# A nanobody against a helix-turn-helix protein

The target is a helix-turn-helix protein from Paraliobacillus ryukyuensis.

Target sequence: MKLDLANIPHLLKHTRKRKKLTQEHMAEIMHLPQSTISKIENGLMELGSKSFFKWMRKTDSQDILVALSLNIDPTVATDLISNLANSGLLGIILGGLL

Starting nanobody, numbered sequentially rather than by an antibody scheme: QVQLVESGGGLVQPGGSLRLSCAASGFTTPIDSMGWYRQAPGKQRELVARFSNDGSRDYADSVKGRFTISGDNAKNTVYLQMNSLKPEDTAVYYCNAKTPDPEFDDIYTNYWGQGTQVTVSS

Folding the sequences together gives this model.
């Protein structure tokens, strides 16, 4: 999945649902009203960069962040992360990618 | 009352040109950026070009070298010059404005126009 402004609302909804969070729970996590979470997932409002990374961190979406950064499928990114963790290089590589 | 008014769409032959305009009014906070999106039937809306208040311009790969976004966020007007038009550019073109939310930090509100049809006939 490519990172695209038109696709970001769908990505955010996917990450929330994958973590099995309701919009109400996500609102509590983000310190925003539930109506604002709904508007973000519908594209009427948008997270700034700081809030976007908070959302991805709180939904354990590092696989998606790596996939978007490398322009690869998230399932491939998950396999890559597992292989790098086994080799002990993951922290060095992620640090260099930042 | 916030309004985005698009103009300049129409029917054009392949290889032709069109200039889209979008005038924004009624905003109570500074506009962060303005841009153009397009949506062809059965496809998702996609970014075409964006002009930010820091002067940066972003283009979709499919329009680079053919389309030029211009404008002044202080004037709340943005233009899209579309040259060398192709049948695949046929879509409804939507003006977008993004502004910081007055209540919540690091949150932005998107505003959309009604859209203007661009048809490149073959």
């Amino acid at each position: 999945m490519k990172l695209d402004l038109a696709n970001i609302p769908h990505l955010l909804k996917h990450t929330r649902k994958r973590k099995k969070l309701t919009q109400e729970h996500m609102a509590e996590i983000m310190h925003l009203p539930q109506s604002t979470i709904s508007k973000i997932e519908n594209g009427l409002m948008e997270l700034g960069s700081k809030s976007f990374f908070k959302w991805m961190r709180k939904t354990d979406s590092q696989d998606i962040l790596v996939a978007l950064s490398l322009n690869i499928d998230p399932t491939v990114a998950t396999d890559l992360i597992s292989n790098l963790a086994n080799s002990g290089l993951l922290g060095i590589i992620l640090g260099g990618l930042l | 009352q916030v309004q985005l008014v698009e103009s300049g769409g129409g029917l054009v032959q392949p290889g032709g040109s069109l200039r889209l305009s979008c005038a924004a009014s009624g905003f109570t906070t500074p506009i962060d950026s303005m841009g153009w999106y397009r949506q062809a039937p059965g496809k998702q809306r996609e970014l075409v070009a964006r002009f930010s208040n820091d002067g940066s311009r972003d283009y979709a790969d499919s329009v680079k070298g053919r389309f030029t976004i211009s404008g002044d966020n202080a004037k709340n007007t943005v233009y899209l010059q579309m040259n060398s038009l192709k049948p695949e550019d046929t879509a409804v073109y939507y003006c977008n404005a993004k502004t910081p939310d007055p209540e919540f930090d690091d949150i932005y509100t998107n505003y959309w126009g009604q859209g203007t049809q661009v048809t490149v006939s073959s």

Every structure and effect described here comes from computational prediction, and none has been measured.

## Round 1: I107P

Q: What does proline do at position 107 of the binder's CDR3 loop?

A: I107P is predicted to be severely damaging. I107 packs against target L32, M45 and L47, whereas the variant cannot be placed reliably on the target. Proline probably fills this hydrophobic patch poorly and constrains the backbone. The starting sequence remains the working design.

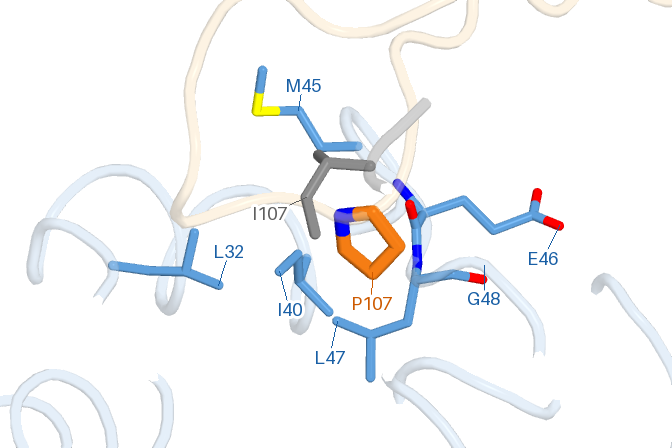
I107P overlaid on the earlier pose near target L32, M45 and L47, with the old side chain gray, the new one orange and target residues blue. In every panel, a dashed line is a polar contact in that particular model; the description keeps to bonds found in a majority of the models.

## Round 2: D106N/Y108K

Q: How do the flanking binder positions respond to D106N/Y108K?

A: The pair is computed to be highly unfavorable. D106 hydrogen-bonds to target S51 and to the backbone of K50 and S51. The main chains of D106 and Y108 also pair with target G48 and E46, respectively. No dependable pose emerges after the changes, so losing the acid, the ring or both may be responsible.

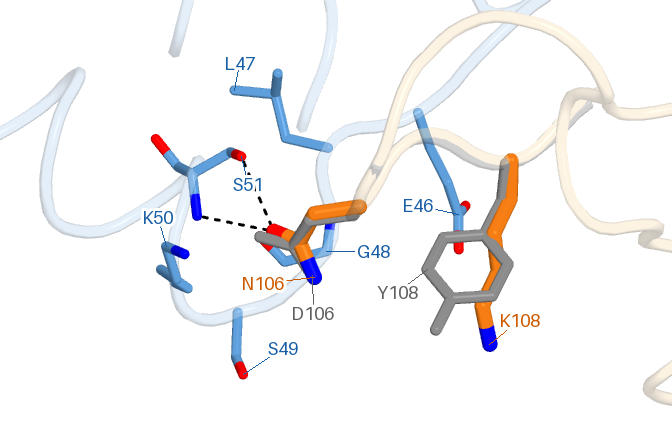
D106N/Y108K beside target E46, G48, K50 and S51.

## Round 3: D106Y/I107M

Q: What follows from larger side chains, as in D106Y/I107M?

A: The prediction is heavy damage, with no clear binding arrangement. Tyrosine is unlikely to reproduce the compact hydrogen bonding of D106 at target K50 and S51. Methionine keeps position 107 hydrophobic, but its own effect cannot be separated.

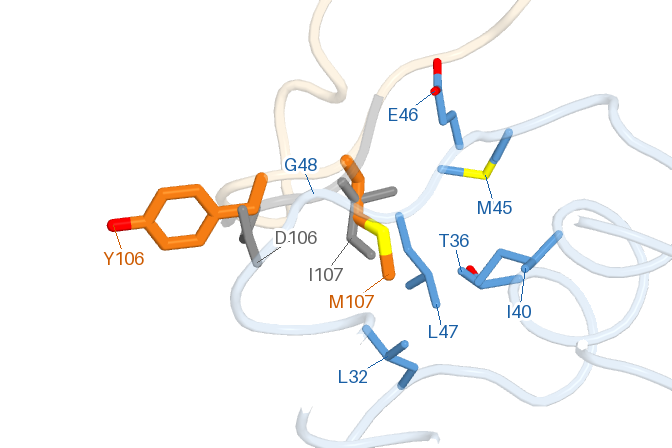
D106Y/I107M near target L32, M45, L47 and G48.

## Round 4: D106S/Y108F

Q: And a small polar residue with a plain aromatic ring, D106S/Y108F?

A: This too is computed to be strongly unfavorable. F108 retains the tyrosine's backbone bond to target E46 and its packing on G48. S106 still bonds to the backbone of target G48, K50 and S51, but no longer packs on K50. With so much preserved, the contacts hardly explain the size of the drop, though the missing negative charge may matter.

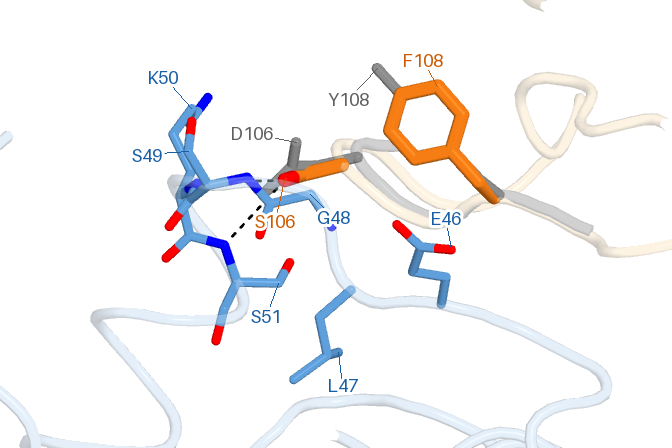
D106S/Y108F with target E46, G48, K50 and S51.

## Round 5: F104R/T109R

Q: What happens when F104R/T109R puts two arginines into CDR3?

A: They are predicted to be tolerated, with no clear gain. F104 rests on target L32 and P33, while R104 keeps only P33. T109 just grazes target L44 and M45, while R109 packs on M45, and binder Q44 gains a hydrogen bond to target N7. Gains and losses may cancel, and neither change is kept.

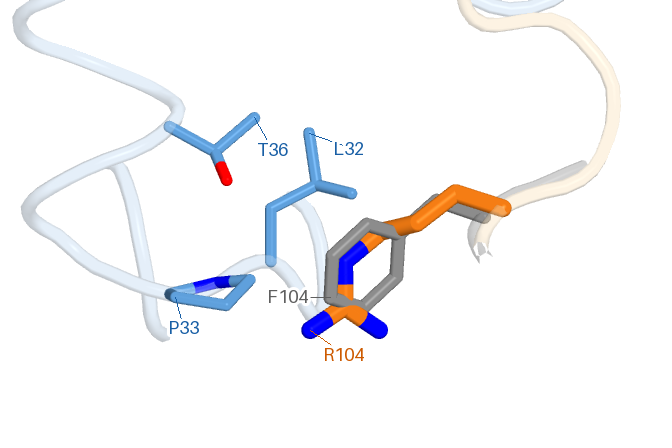
F104R near target L32, P33 and T36.

## Round 6: F104Y/Y108E

Q: How does the binder fare with F104Y/Y108E?

A: The combination is computed to be unfavorable. Y104 preserves the packing on target L32 and P33. E108 keeps its backbone bond but gives up packing on target G48 and brings a negative charge close to target E46, so repulsion is a plausible cause. Elsewhere, binder T109 settles against target M45, and D106 loses its packing on target K50.

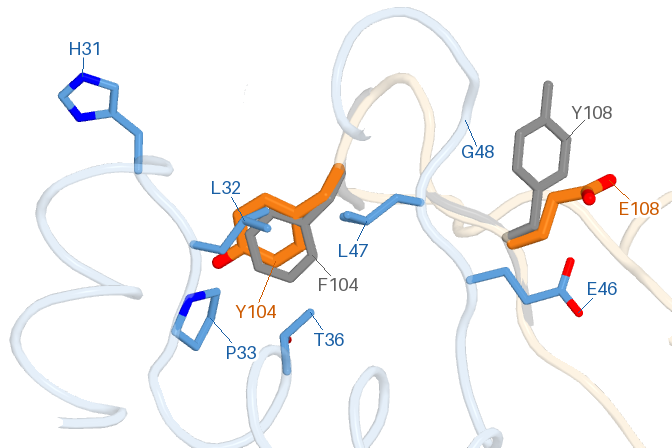
F104Y/Y108E with target L32, P33, E46 and G48.

## Round 7: K98R/D106T

Q: What comes of K98R/D106T, both in CDR3?

A: Severe damage is predicted. K98 forms a salt bridge with target E46 in the working design, but the variant has no trustworthy pose. Arginine could in principle keep that bridge, which makes the loss of the D106 carboxylate the likelier cause.

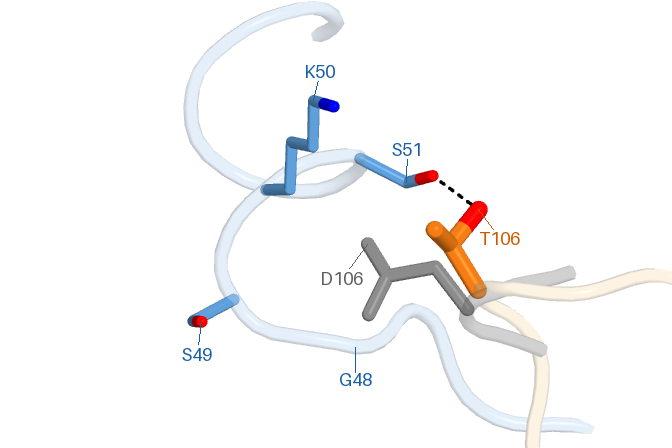
D106T beside target G48, S49, K50 and S51.

## Round 8: K98T/F104I/D106N/I107P

Q: What do K98T/F104I/D106N/I107P do together?

A: The set is computed to be very unfavorable, and its placement is uncertain. It removes the charge facing target E46, the ring on L32 and P33, and the acid at K50 and S51. Since I107P alone is already severely damaging, we learn little about the other three.

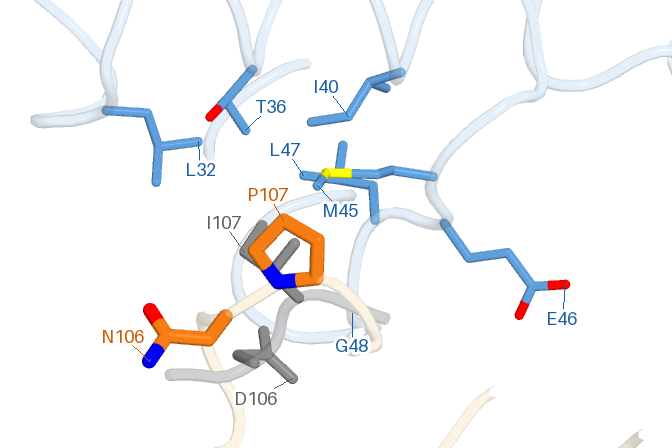
D106N and I107P near target L32, M45, L47 and G48.

## Round 9: D101E/I107R/Y108G/T109N

Q: Where does D101E/I107R/Y108G/T109N leave the design?

A: These changes are predicted to be deeply damaging, leaving no convincing pose. R107 would bring charge to a hydrophobic patch, and G108 could loosen the stretch that pairs with target E46. The other two alter residues next to target M45. No single change can be blamed.

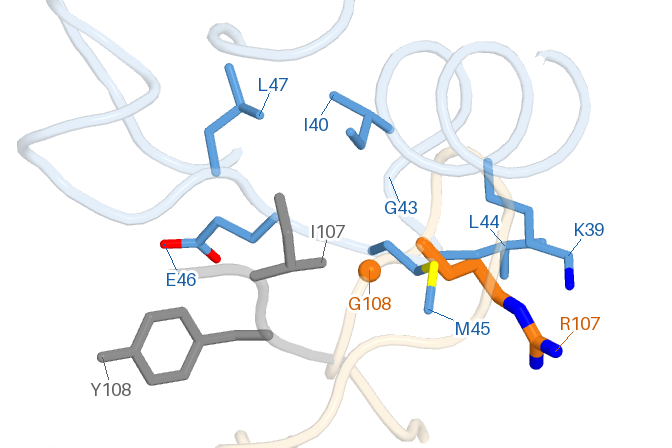
I107R and Y108G overlaid on the earlier pose near target I40, M45, E46 and L47.

## Round 10: F104M/Y108F

Q: What is the effect of two nonpolar replacements, F104M/Y108F?

A: Their computed effect is about neutral, and they are not adopted. M104 leaves target L32 but touches P33, T36 and M45, while F108 makes the same contacts as tyrosine. The hydroxyl at 108 therefore looks dispensable, which points toward D106S as the trouble in round 4.

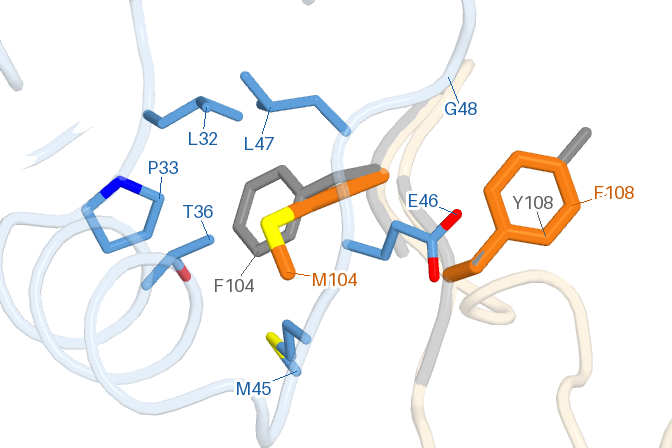
F104M/Y108F with target P33, T36, M45, E46 and G48.

## Round 11: I107K

Q: What does lysine alone do at binder position 107?

A: I107K is predicted to be extremely damaging. The packing on target L32, M45 and L47 gives way to an unresolved pose. Burying a charge among those side chains would be costly, and together with the proline result this suggests that the site needs a well-fitting hydrophobic residue.

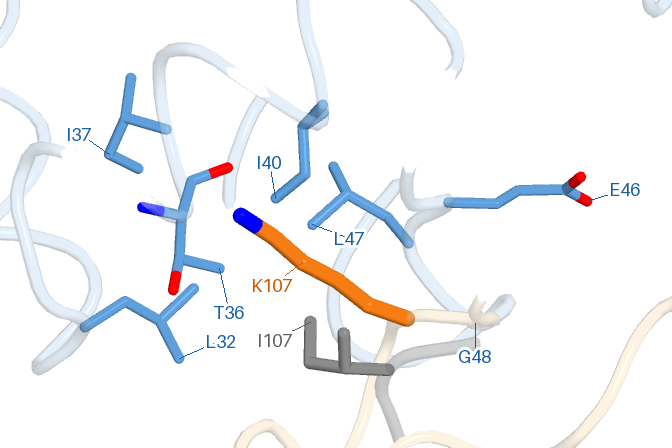
I107K overlaid on the earlier pose near target L32, I40 and L47.

## Round 12: D106S/Y108T

Q: How do two small hydroxyl side chains, D106S/Y108T, perform?

A: The result is computed to be strongly unfavorable. Serine at 106 still gives a pose alongside F108 in round 4, but alongside T108 it gives no reliable one. A ring lying over target G48 may help hold the loop in place.

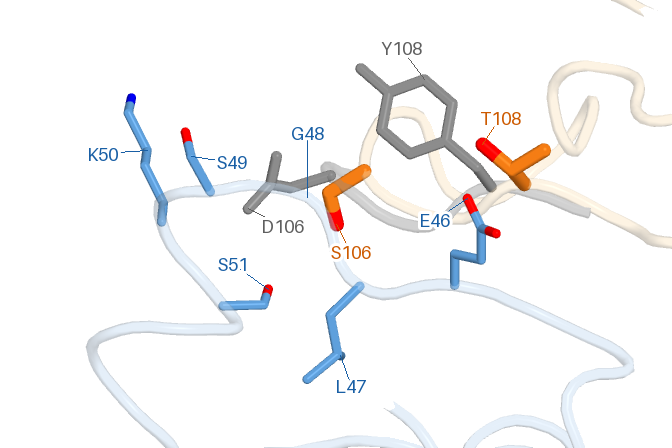
D106S/Y108T beside target E46, G48, K50 and S51.

## Round 13: N110L

Q: What happens late in CDR3 when N110L trades an amide for a hydrocarbon?

A: N110L is predicted to be advantageous. N110 hydrogen-bonds to target E46 and the backbone of G43. Leucine gives up those bonds, keeps the main-chain bond to target L44, and packs along G43, L44, M45 and E46. Binder W112 now bonds to the G43 backbone. The broader packing apparently outweighs the lost polar contacts, and N110L enters the working design.

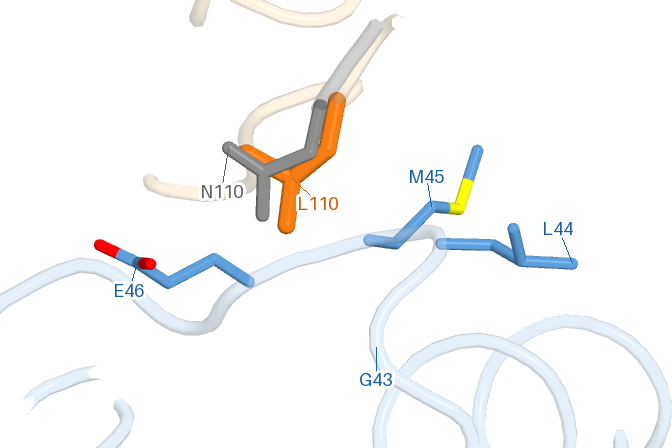
N110L with target G43, L44, M45 and E46.

## Round 14: K98R/T109V

Q: With L110 in place, what does K98R/T109V do?

A: This pair is computed to be favorable, and both changes are carried forward. R98 keeps the salt bridge to target E46, and V109, like threonine, only brushes L44 and M45. The contacts do not explain the gain, though arginine's broader charged group or valine's preference for strands could contribute. The result also supports suspecting D106T in round 7.

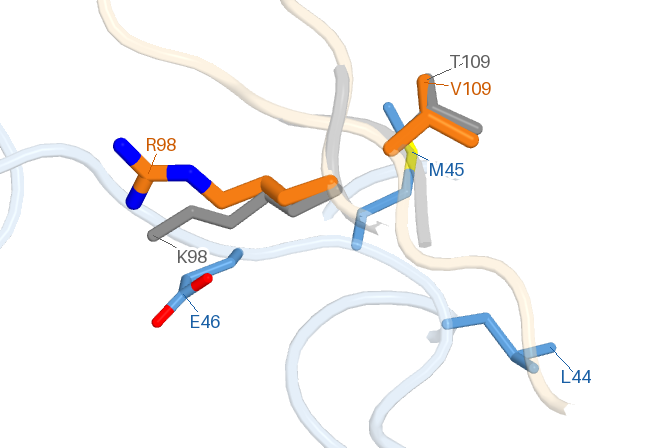
K98R/T109V near target L44, M45 and E46.

## Round 15: D101S

Q: What does shortening another CDR3 aspartate, through D101S, do?

A: D101S is predicted to be tolerated. D101 packs on target M45, which serine scarcely reaches, so that contact seems to matter little. The working design keeps D101.

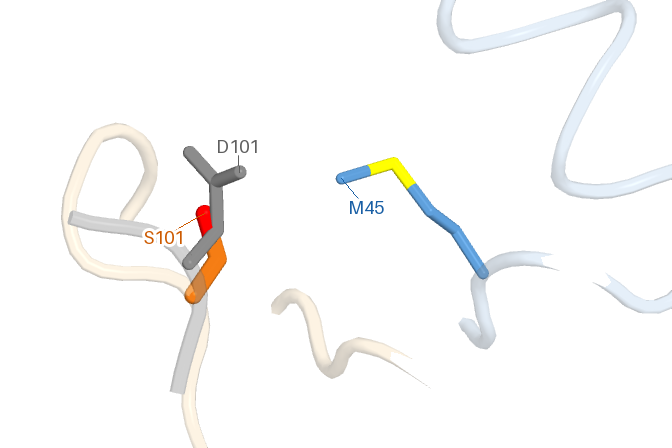
D101S beside target M45.

## Round 16: D101E/D106T/Y108F/V109E

Q: How does the working design take D101E/D106T/Y108F/V109E?

A: The computed outcome is highly unfavorable, with no credible pose. D106T again removes the acid at target K50 and S51, while E109 would add charge near hydrophobic L44 and M45. Either could contribute, as could E101. Y108F is less suspect, given round 10.

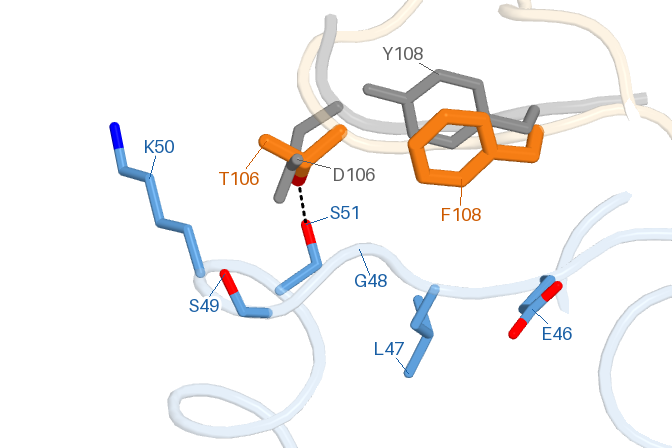
D106T and Y108F with target E46, G48, K50 and S51.

## Round 17: T29I/S33A/R57T/D101S

Q: What if D101S is joined by T29I and S33A in CDR1 and R57T in CDR2?

A: Together they are predicted to be advantageous, and all four join the working design. Binder positions 29, 33 and 57 make no consistent target contact before or after, and S101 hardly meets target M45.

The new contacts are in the framework. Binder L47 forms a backbone bond with target A6, and binder E46 packs on A6, although it also approaches the like-charged target D4. Because D101S alone is neutral, the other changes probably contribute, perhaps by subtly shifting how the nanobody sits.

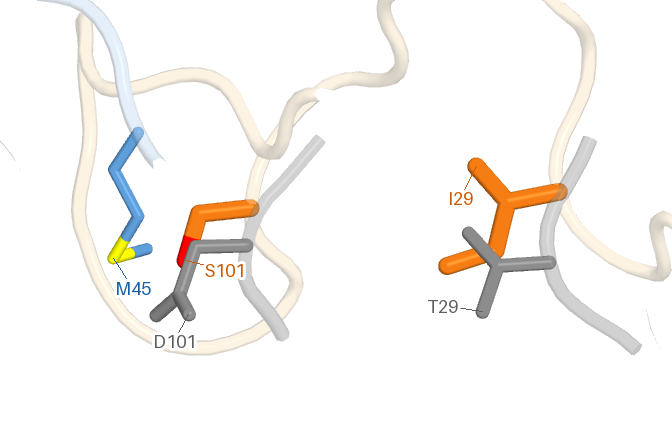
T29I and D101S, shown with target M45.

## Round 18: D106G

Q: What happens when D106G removes that side chain entirely?

A: D106G is computed to be unfavorable and is not kept. Glycine preserves the backbone bond to target G48 but loses the packing and the hydrogen bonds at K50 and S51. This isolates the aspartate's contribution. Target K50 and S51 lie at the start of a helix, where a carboxylate is well suited to accept bonds from exposed backbone NH groups.

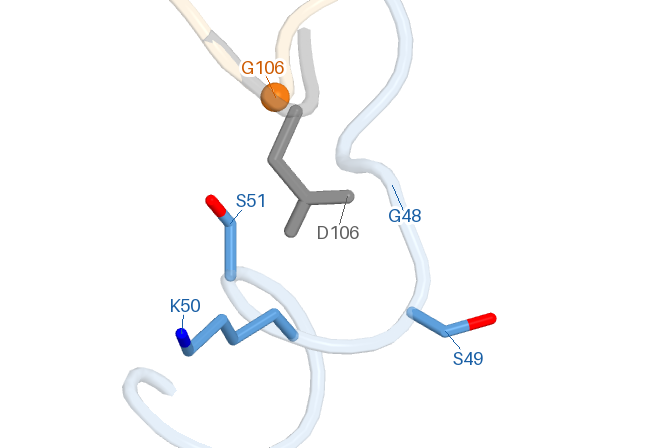
D106G beside target G48, S49, K50 and S51.

## What the target asks of a binder

The best design is the one from round 17, carrying T29I/S33A/R57T/K98R/D101S/T109V/N110L. Its modelled interface is confident, and it is predicted to be far more favorable than the start.

Final sequence: QVQLVESGGGLVQPGGSLRLSCAASGFTIPIDAMGWYRQAPGKQRELVARFSNDGSTDYADSVKGRFTISGDNAKNTVYLQMNSLKPEDTAVYYCNARTPSPEFDDIYVLYWGQGTQVTVSS

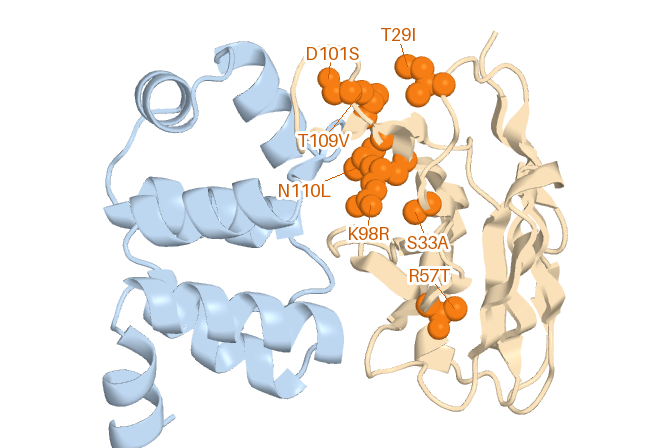
The final complex, with the target pale blue, the binder pale orange and side chains that differ from the start as orange spheres.

The predictions favor a CDR3 that runs along target residues 44 to 48, with backbone bonds from binder positions 106, 108 and 110. They favor aspartate at 106 for target K50 and S51, isoleucine at 107 for L32 and L47, an aromatic ring at 108 over G48, and leucine at 110 along G43 to E46. Target E46 suits positive partners, here binder R98 and R50. The framework adds support, with binder Q44 at target H10, binder E46 and L47 at target A6, and W112 at target G43.

Binder positions 101, 104 and 109 appear more forgiving. The predictions argue against replacing D106 or putting proline or positive charge at 107 and, less directly, against an acid or a small residue at 108.